The target is an AN1-type domain-containing protein from Chloroflexota.

Target sequence: MVVPVEESCSHRAGLFRPPCGRDAVAFCVYCGAPFCAEHGERNDDYTDVCVRKRCRAKYADVHEHRDFVRRHADSNRMSVCAHDDCRERMQHRCARCGLEFCEEHVAQRDTVDPNDPKRVEVRALVCEHCHERRKLWR

Starting binder sequence: MLSREERIRRFERRWEEQFEIRFEAAYQAALEKTLGLVMRDFRENFRRNFLRQAYREYQRAFEREFLQ

The two are predicted to dock like this:
């Protein structure tokens, strides 16, 4: 069995401050930084996240996006645009979330699949929700 | 009959083989929860977290099997 490497918490209270140095309990899935119990959160599914604002925002965004997709899937089951309060017929699929929208609520946009390791930017039809999320995942 | 060293080697090999299977299952479940939203190093970082817990389980199992 491969023995895990012992690591120290890498959290710094400021740009020029020394690292925390306590024994790490996990690694942030978003930035890779080892963190102690005071500088991050462990999760039962191993998606452990440090206290960095950007990493916490990414964690929250994943959950918010899942909720968005779930809430709006019912509209698409009724052949209706997934945009909040829209009752128009769905016509186009968002390249990022897979929900369908009317012509008014999707547009050609530069988009990056956050799961693409090369991060190639392409033009595709993308809804406003997924377009706004782009800023966090760049 | 098998020596203690050979029994330990076989025990370790079984756990290493099961680790890869169990890791992949846990990782795919995490991908489903996130709707596939990951970053370049997400899998490696997830694996390091999974390994720490799996190693604790291995140590407990080793103690049960070979230590009283």
């Amino acid at each position: 069995m491969v023995v895990p490497v012992e690591e120290s918490c890498s959290h710094r209270a400021g740009l020029f401050r020394p690292p925390c140095g306590r024994d790490a309990v996990a690694f942030c899935v978003y930035c890779g930084a080892p963190f102690c119990a005071e500088h991050g959160e462990r999760n039962d599914d191993y998606t452990d996240v440090c206290v960095r604002k950007r990493c916490r925002a990414k964690y929250a965004d994943v959950h918010e996006h899942r909720d968005f997709v779930r809430r709006h899937a019912d509209s698409n089951r009724m052949s209706v645009c997934a945009h909040d309060d829209c009752r128009e017929r769905m016509q186009h699929r968002c390249a990022r979330c897979g929900l369908e929208f009317c012509e008014e609520h999707v547009a050609q946009r530069d988009t990056v699949d956050p799961n693409d390791p090369k991060r190639v930017e392409v033009r595709a039809l993308v809804c406003e929700h997924c377009h706004e999320r782009r800023k966090l995942w760049r | 009959m098998l020596s203690r060293e050979e029994r330990i080697r076989r025990f370790e090999r079984r756990w290493e083989e099961q680790f890869e299977i169990r890791f992949e299952a846990a990782y795919q479940a995490a991908l489903e929860k996130t709707l596939g939203l990951v970053m370049r190093d997400f899998r490696e970082n997830f694996r390091r977290n999974f390994l720490r817990q799996a190693y604790r389980e291995y140590q407990r199992a080793f103690e049960r099997e070979f230590l009283q």

Every structure here is a computer model and every binding effect is a prediction scored from those modelled interfaces; nothing has been measured.

Step 1. Adding Thr34Leu/Tyr58Ala to the starting binder, which is the first parent sequence, should make binding weaker, according to the prediction. In the parent, Thr34 lies on helix 1 against Val62 of the target, and Tyr58 lies on helix 2 against the target's Met1. Neither replacement settles into a reliable modelled position. Alanine is much smaller than tyrosine and probably leaves Met1 less covered, but the two mutations come together and the loss cannot be divided between them. The parent sequence stays.

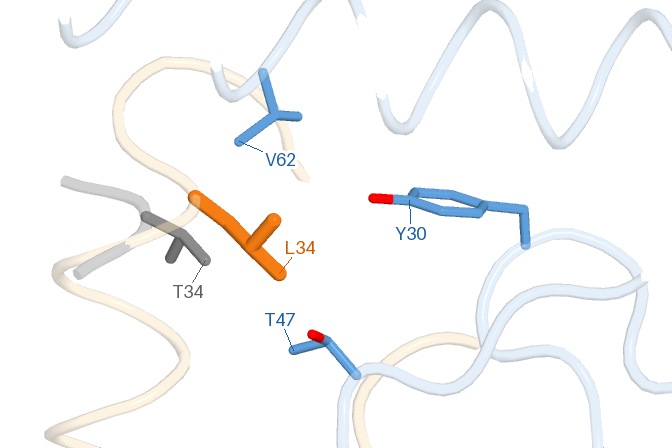
Close-up of Thr34Leu near Tyr30, Thr47 and Val62 of the target, with the old side chain in gray, the new one in orange and the target's residues in blue. Only one of the repeated predictions is pictured each time, with dashes for its possible hydrogen bonds; some don't hold up in repeat predictions, and the text doesn't count them.

Step 2. Computed Glu12Arg vs. the parent sequence; the predicted outcome is negative for binding. Glu12, on helix 1, uses its side chain to hydrogen-bond to the backbone of the target's Met1 and also rests against that residue. Arginine has no dependable modelled placement here. It is longer and reverses the charge, so it probably cannot stand in for glutamate's bond to Met1. The mutation is not carried forward.

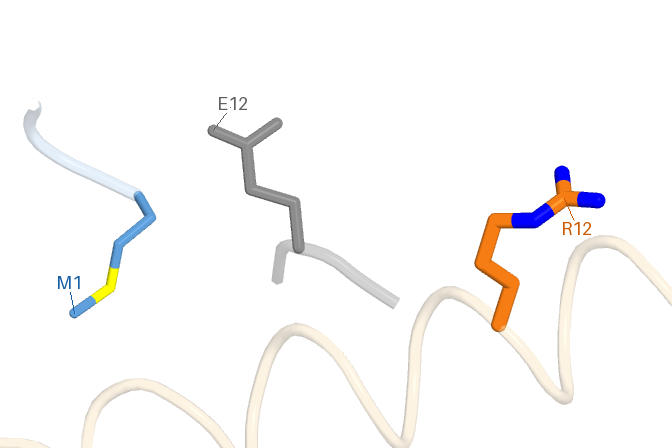
Close-up of Glu12Arg beside the target's Met1, with the variant laid onto the earlier design's pose.

Step 3. Bearing the Phe42Leu/Phe46Ile substitutions, the binder is predicted to bind the target less strongly. Both phenylalanines are on helix 2. Phe42 lies against the target's Val29 and Tyr30, and Phe46 against its Tyr46 and Thr47. The model gives no trustworthy position for either new side chain. Leucine and isoleucine are greasy but lack an aromatic ring, and losing two rings beside target tyrosines is a likely reason for the drop. Which loss matters more remains open, and the parent sequence is unchanged.

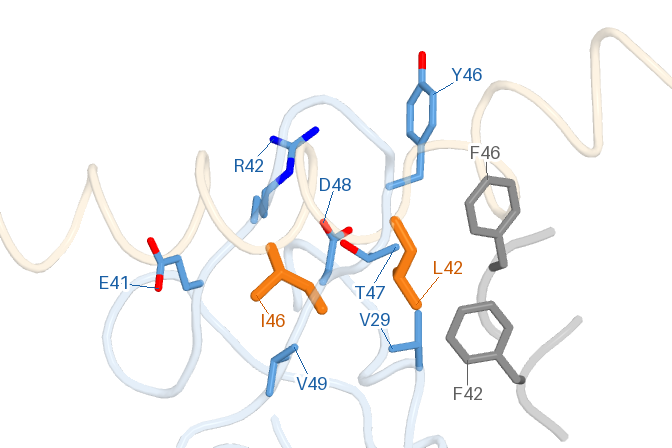
Close-up of Phe42Leu and Phe46Ile around Val29, Tyr46 and Thr47 of the target, with the variant laid onto the earlier design's pose.

Step 4. Adding Leu37Gln/Phe50Tyr to the parent sequence should make binding weaker, again by prediction. Leu37 sits in the loop between the helices and touches the target's Trp137; Phe50, on helix 2, touches the target's Tyr46. Glutamine swaps a greasy side chain for a polar one, while tyrosine keeps the ring and adds a hydroxyl. Neither is placed with confidence, so the contacts do not explain the result or show which mutation causes it. Both are dropped.

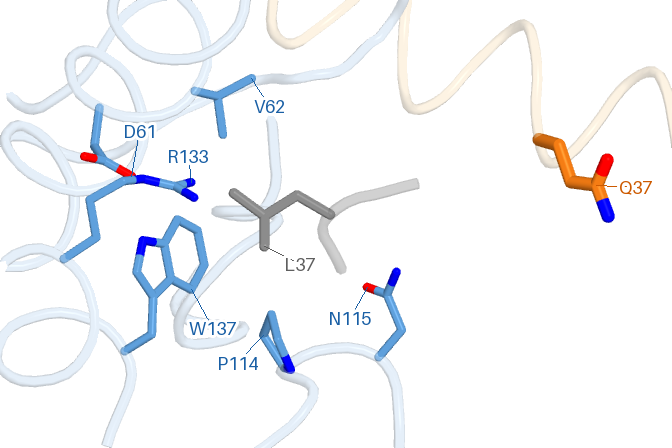
Close-up of Leu37Gln near Val62, Pro114 and Trp137 of the target, with the variant laid onto the earlier design's pose.

Step 5. Computed Asn49Leu/Phe50Ile vs. the parent sequence; the predicted outcome is negative for binding. Asn49, on helix 2, is a busy residue: its side chain hydrogen-bonds to the backbone of the target's Phe27 and Tyr46 and to Asp48. Its neighbor Phe50 covers Tyr46. The new side chains have no well-defined modelled positions. Leucine cannot form hydrogen bonds through its side chain, which probably costs something at position 49, though Phe50Ile may contribute too. The parent sequence stays in place.

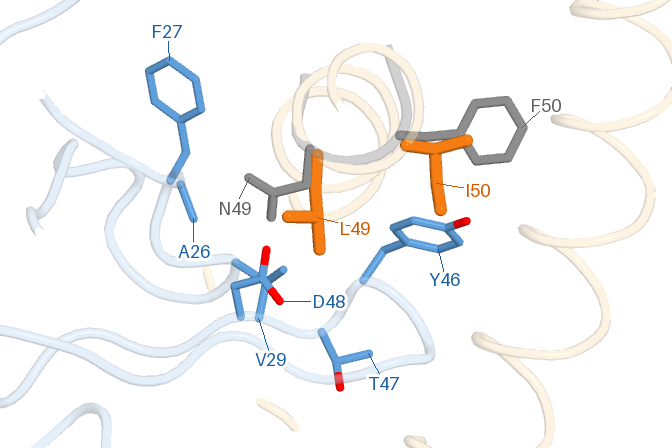
Close-up of Asn49Leu and Phe50Ile near Phe27, Tyr46 and Asp48 of the target, with the variant laid onto the earlier design's pose.

Step 6. Bearing the Lys33Arg/Arg52Met substitutions, the binder is predicted to bind the target more strongly. On helix 1, Lys33 forms a salt bridge with the target's Asp45, and its own backbone hydrogen-bonds to Arg66. Arg33 keeps the salt bridge and adds closer contact with Asp45, although that backbone bond is no longer seen. On helix 2, Arg52 hydrogen-bonds to the backbone of the target's Ala24 and touches Phe27; Met52 gives up the bond and lies on Val25 and Phe27. A greasy methionine plausibly suits those two nonpolar residues. The gain belongs to the pair for now, and the pair becomes the new parent sequence.

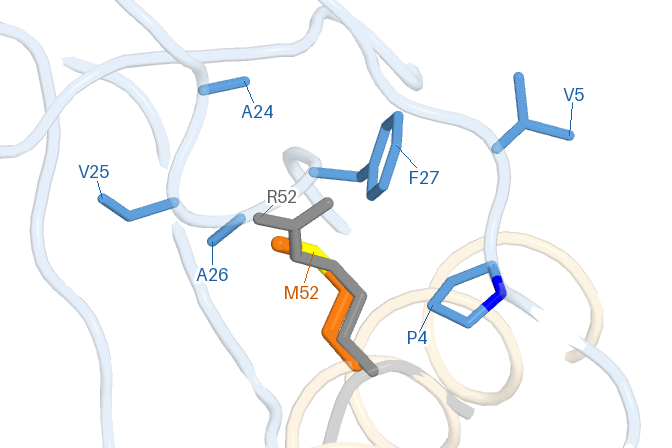
Close-up of Arg52Met near Ala24, Val25 and Phe27 of the target.

Step 7. Adding Arg33His/Leu37Arg to the new parent sequence should make binding much weaker, the prediction says. Arg33 holds its salt bridge with the target's Asp45, and Leu37 now touches Pro114 as well as Trp137. In the variant, neither side chain has a position that can be trusted. Histidine is shorter than arginine and often uncharged, so it is probably a poor partner for Asp45. The contribution of Leu37Arg cannot be told from this pair. The parent sequence from step 6 is kept.

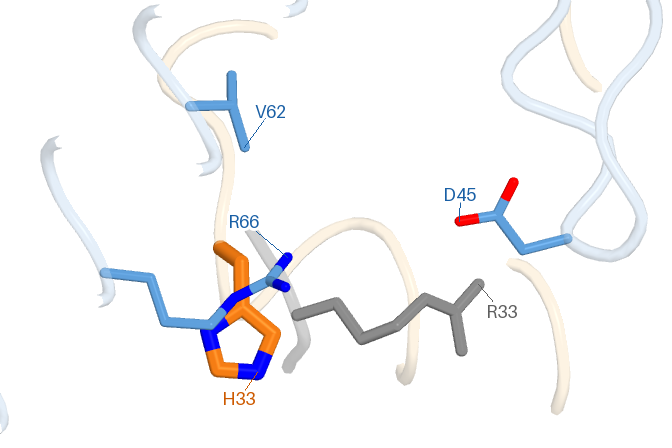
Close-up of Arg33His near Asp45, Val62 and Arg66 of the target.

Step 8. Computed Arg33Ile/Phe46Asn vs. the parent sequence; the predicted outcome is strongly negative for binding. Arg33 pairs with the target's Asp45 and lies along Arg66, while Phe46 covers Tyr46 and Thr47. Neither replacement is placed reliably. Isoleucine has no charge to offer Asp45, and asparagine has no ring to lay on Tyr46, so both may contribute to the large loss. Neither is carried forward.

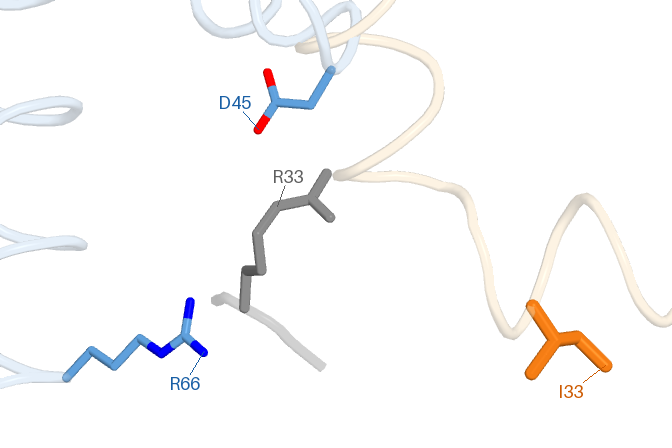
Close-up of Arg33Ile near Asp45 and Arg66 of the target, with the variant laid onto the earlier design's pose.

Step 9. Bearing the Arg33Lys substitution, the binder is predicted to bind the target less strongly. This mutation puts back the starting residue while leaving Met52 in place, so it tests position 33 alone. Lys33 still forms the salt bridge with the target's Asp45 and still touches Arg66, but the broader contact with Asp45 is gone. Positive charge alone is therefore not the whole story; arginine's larger charged group probably covers Asp45 better. The result supports Arg33 as a real part of the gain in step 6, and the parent sequence keeps it.

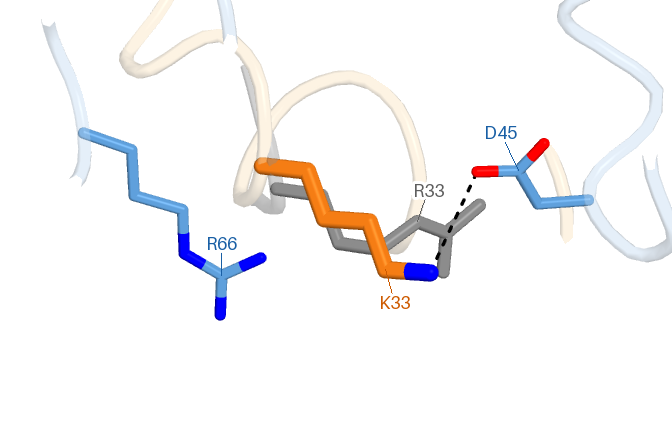
Close-up of Arg33Lys near Asp45 and Arg66 of the target.

Step 10. Adding Glu12Asp to the parent sequence should make binding weaker, as predicted. Glu12 hydrogen-bonds to the backbone of the target's Met1 and lies against it. Asp12 keeps the negative charge but is one carbon shorter, and it only grazes Met1 in the model. The likely reason is reach: the acid is still there, but too far back to do the same work. The mutation is set aside.

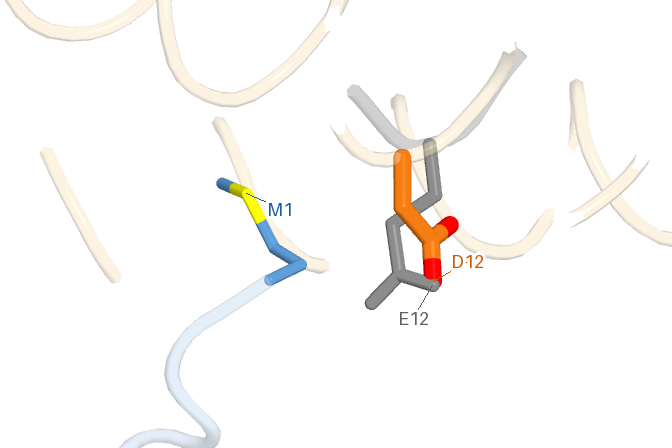
Close-up of Glu12Asp beside the target's Met1.

Step 11. Computed Thr34Ser vs. the parent sequence; the predicted outcome is strongly positive for binding. Thr34 touches the target's Val62, and the smaller Ser34 hardly meets it. Nearby, however, Leu35 now contacts His65 and Leu37 now contacts Val62. A smaller side chain at position 34 may let these loop leucines sit closer to the target. That is only a partial account, since the contact changes look modest beside the size of the predicted gain. Ser34 joins the parent sequence.

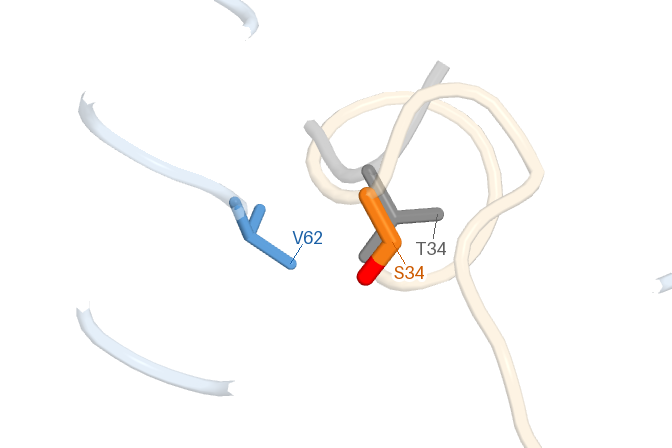
Close-up of Thr34Ser beside the target's Val62.

Step 12. Bearing the Leu37Arg substitution, the binder is predicted to bind the target with essentially unchanged strength. Leu37 touches the target's Val62, His65 and Trp137. Arg37 keeps all three contacts, adds a salt bridge with Asp61 and a hydrogen bond to His65, and also comes close to Arg133, which carries the same charge. The new attractions and the repulsion may roughly cancel. With no predicted advantage, the mutation is not adopted, and Leu37 remains.

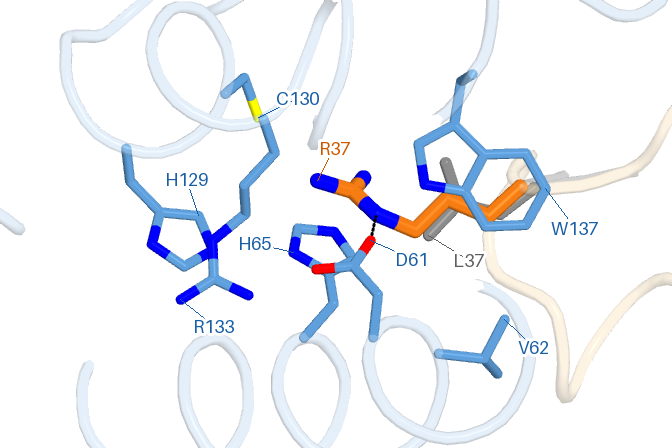
Close-up of Leu37Arg near Asp61, His65, Arg133 and Trp137 of the target.

Step 13. Adding Leu51Pro to the parent sequence should make binding much weaker, by the model's estimate. Leu51 is on helix 2, where it lies against the target's Val2 and Pro4. Pro51 has no reliable modelled position. Proline fits poorly inside a helix, so the damage probably reaches beyond this one side chain to the helix that carries much of the interface. Leu51 stays.

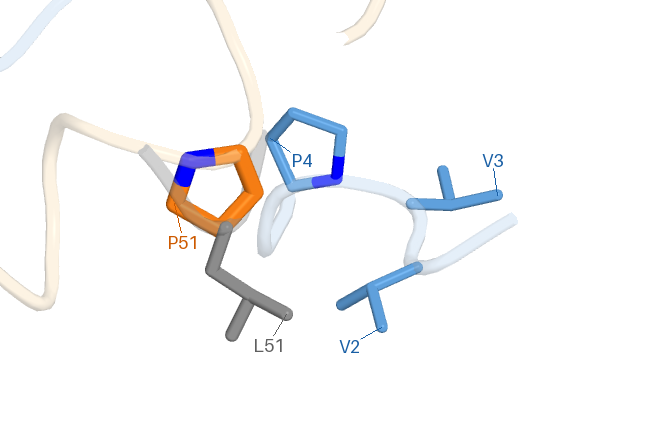
Close-up of Leu51Pro near Val2, Val3 and Pro4 of the target.

Step 14. Computed Tyr55Val vs. the parent sequence; the predicted outcome is negative for binding. Tyr55, on helix 2, spreads over the target's Met1, Val3 and Pro4. Val55 makes no lasting contact with the target, and nearby Leu51 also loses its hold on Val2 and Pro4. Valine is greasy but small and ringless, so it probably cannot cover the same surface. Tyr55 is retained.

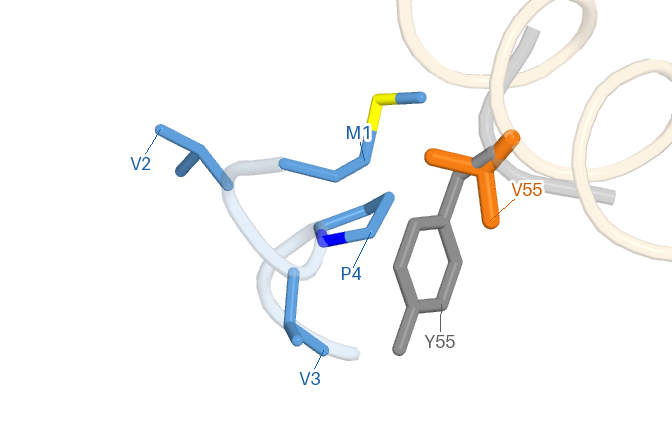
Close-up of Tyr55Val near Met1, Val2, Val3 and Pro4 of the target.

Step 15. Bearing the Glu16Asp/Arg40Pro substitutions, the binder is predicted to bind the target more strongly. Glu16, on helix 1, hydrogen-bonds to the backbone of the target's Met1 and touches that residue; Asp16 keeps the touch but loses the bond. Arg40, in the loop, has no steady contact with the target, whereas Pro40 lies against Pro117. Trp15 also gains contact with Met1. The new nonpolar contact at Pro117 may help, but the two mutations are not separated. Both enter the parent sequence.

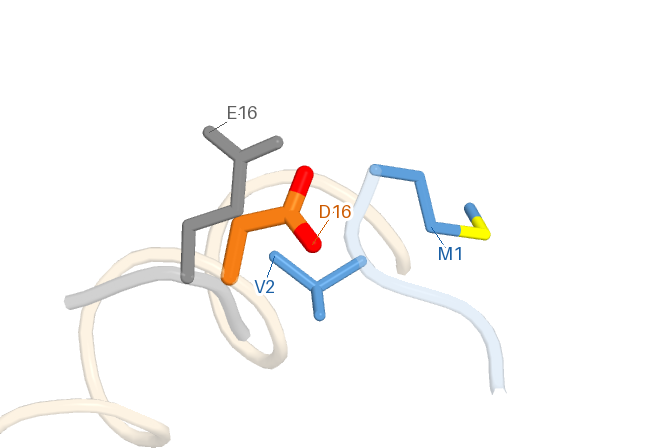
Close-up of Glu16Asp near Met1 and Val2 of the target.

Step 16. Adding Arg48Pro/Leu51Phe to the parent sequence should make binding much weaker, on the computed evidence. Arg48, on helix 2, forms a salt bridge with the target's Glu7 and touches Phe27; Pro48 keeps only the Phe27 contact. Phe51 holds on to Val2 and Pro4 and adds Met1. Some loop contacts with Asn115 and Arg119 appear, yet Glu12, Trp15 and Asp16 all lose Met1. The missing charge and a proline within a helix are likely culprits, though Leu51Phe cannot be cleared. The parent sequence is unchanged.

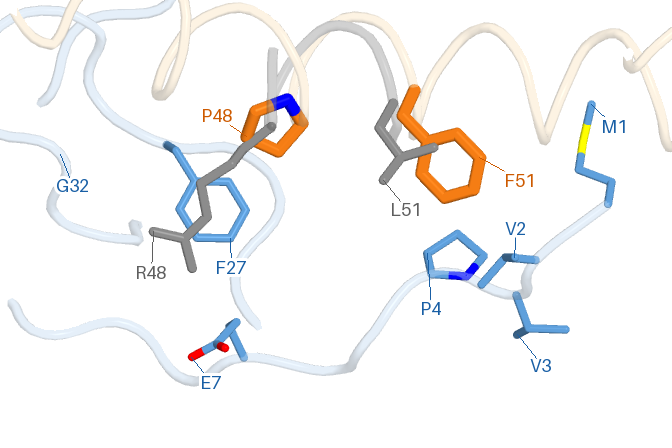
Close-up of Arg48Pro and Leu51Phe near Met1, Pro4, Glu7 and Phe27 of the target.

Step 17. Computed Asn49Gln vs. the parent sequence; the predicted outcome is negative for binding. Asn49 hydrogen-bonds to the backbone of the target's Phe27 and Tyr46 and to Asp48. Gln49 has the same amide group on a longer side chain, and it keeps only the bond to the Tyr46 backbone. Elsewhere Arg33 and Met52 gain contacts, while Phe42 loses Tyr30 and Asn45 loses its bond to the Cys28 backbone. The extra length probably spoils a close fit. Asn49 stays.

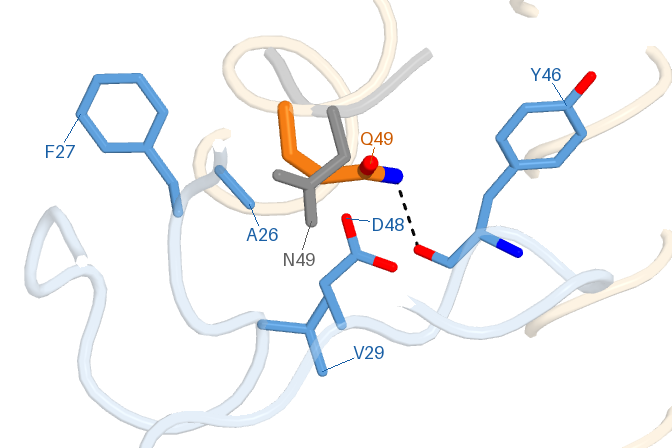
Close-up of Asn49Gln near Phe27, Tyr46 and Asp48 of the target.

The best design overall is therefore the parent sequence from step 15. It differs from the start by Glu16Asp, Lys33Arg, Thr34Ser, Arg40Pro and Arg52Met, and is predicted to bind far more strongly than the starting binder.

Final binder sequence: MLSREERIRRFERRWDEQFEIRFEAAYQAALERSLGLVMPDFRENFRRNFLMQAYREYQRAFEREFLQ

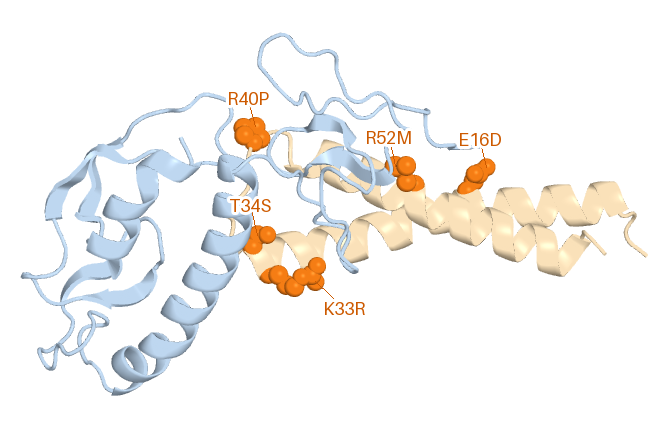
The whole final complex, with the target in pale blue, the binder in pale orange and the side chains that differ from the start shown as orange spheres.

Taken together, the predictions favor a binder that meets three parts of this target. At the target's Asp45, they favor arginine at binder position 33: lysine does worse alone, and histidine and isoleucine fare badly in pairs. Beside it, position 34 seems to want a small side chain; serine is predicted to be far better than threonine, and leucine appears only in a losing pair.

Along the target's strands and the loop around Tyr46, helix 2 favors asparagine at position 49, since glutamine alone loses bonds and strength. Aromatic residues at 42, 46 and 50 look worth keeping, though their replacements were only tried in combination. Met52 belongs to a winning pair but is never tested alone. Arg48 has a useful partner in Glu7, with the same caution about its paired test.

At the target's first residues, glutamate at 12 is favored over both arginine and the shorter aspartate, tyrosine at 55 over valine, and leucine at 51 over proline. Aspartate at 16 and proline at 40 arrive together, so their separate worth is unknown. Position 37 is more forgiving: leucine and arginine are predicted to be equal when compared directly.

What to avoid, on these predictions, is proline within helix 2, loss of the positive charge facing Asp45, and small changes of length where a side chain already makes several well-fitted bonds.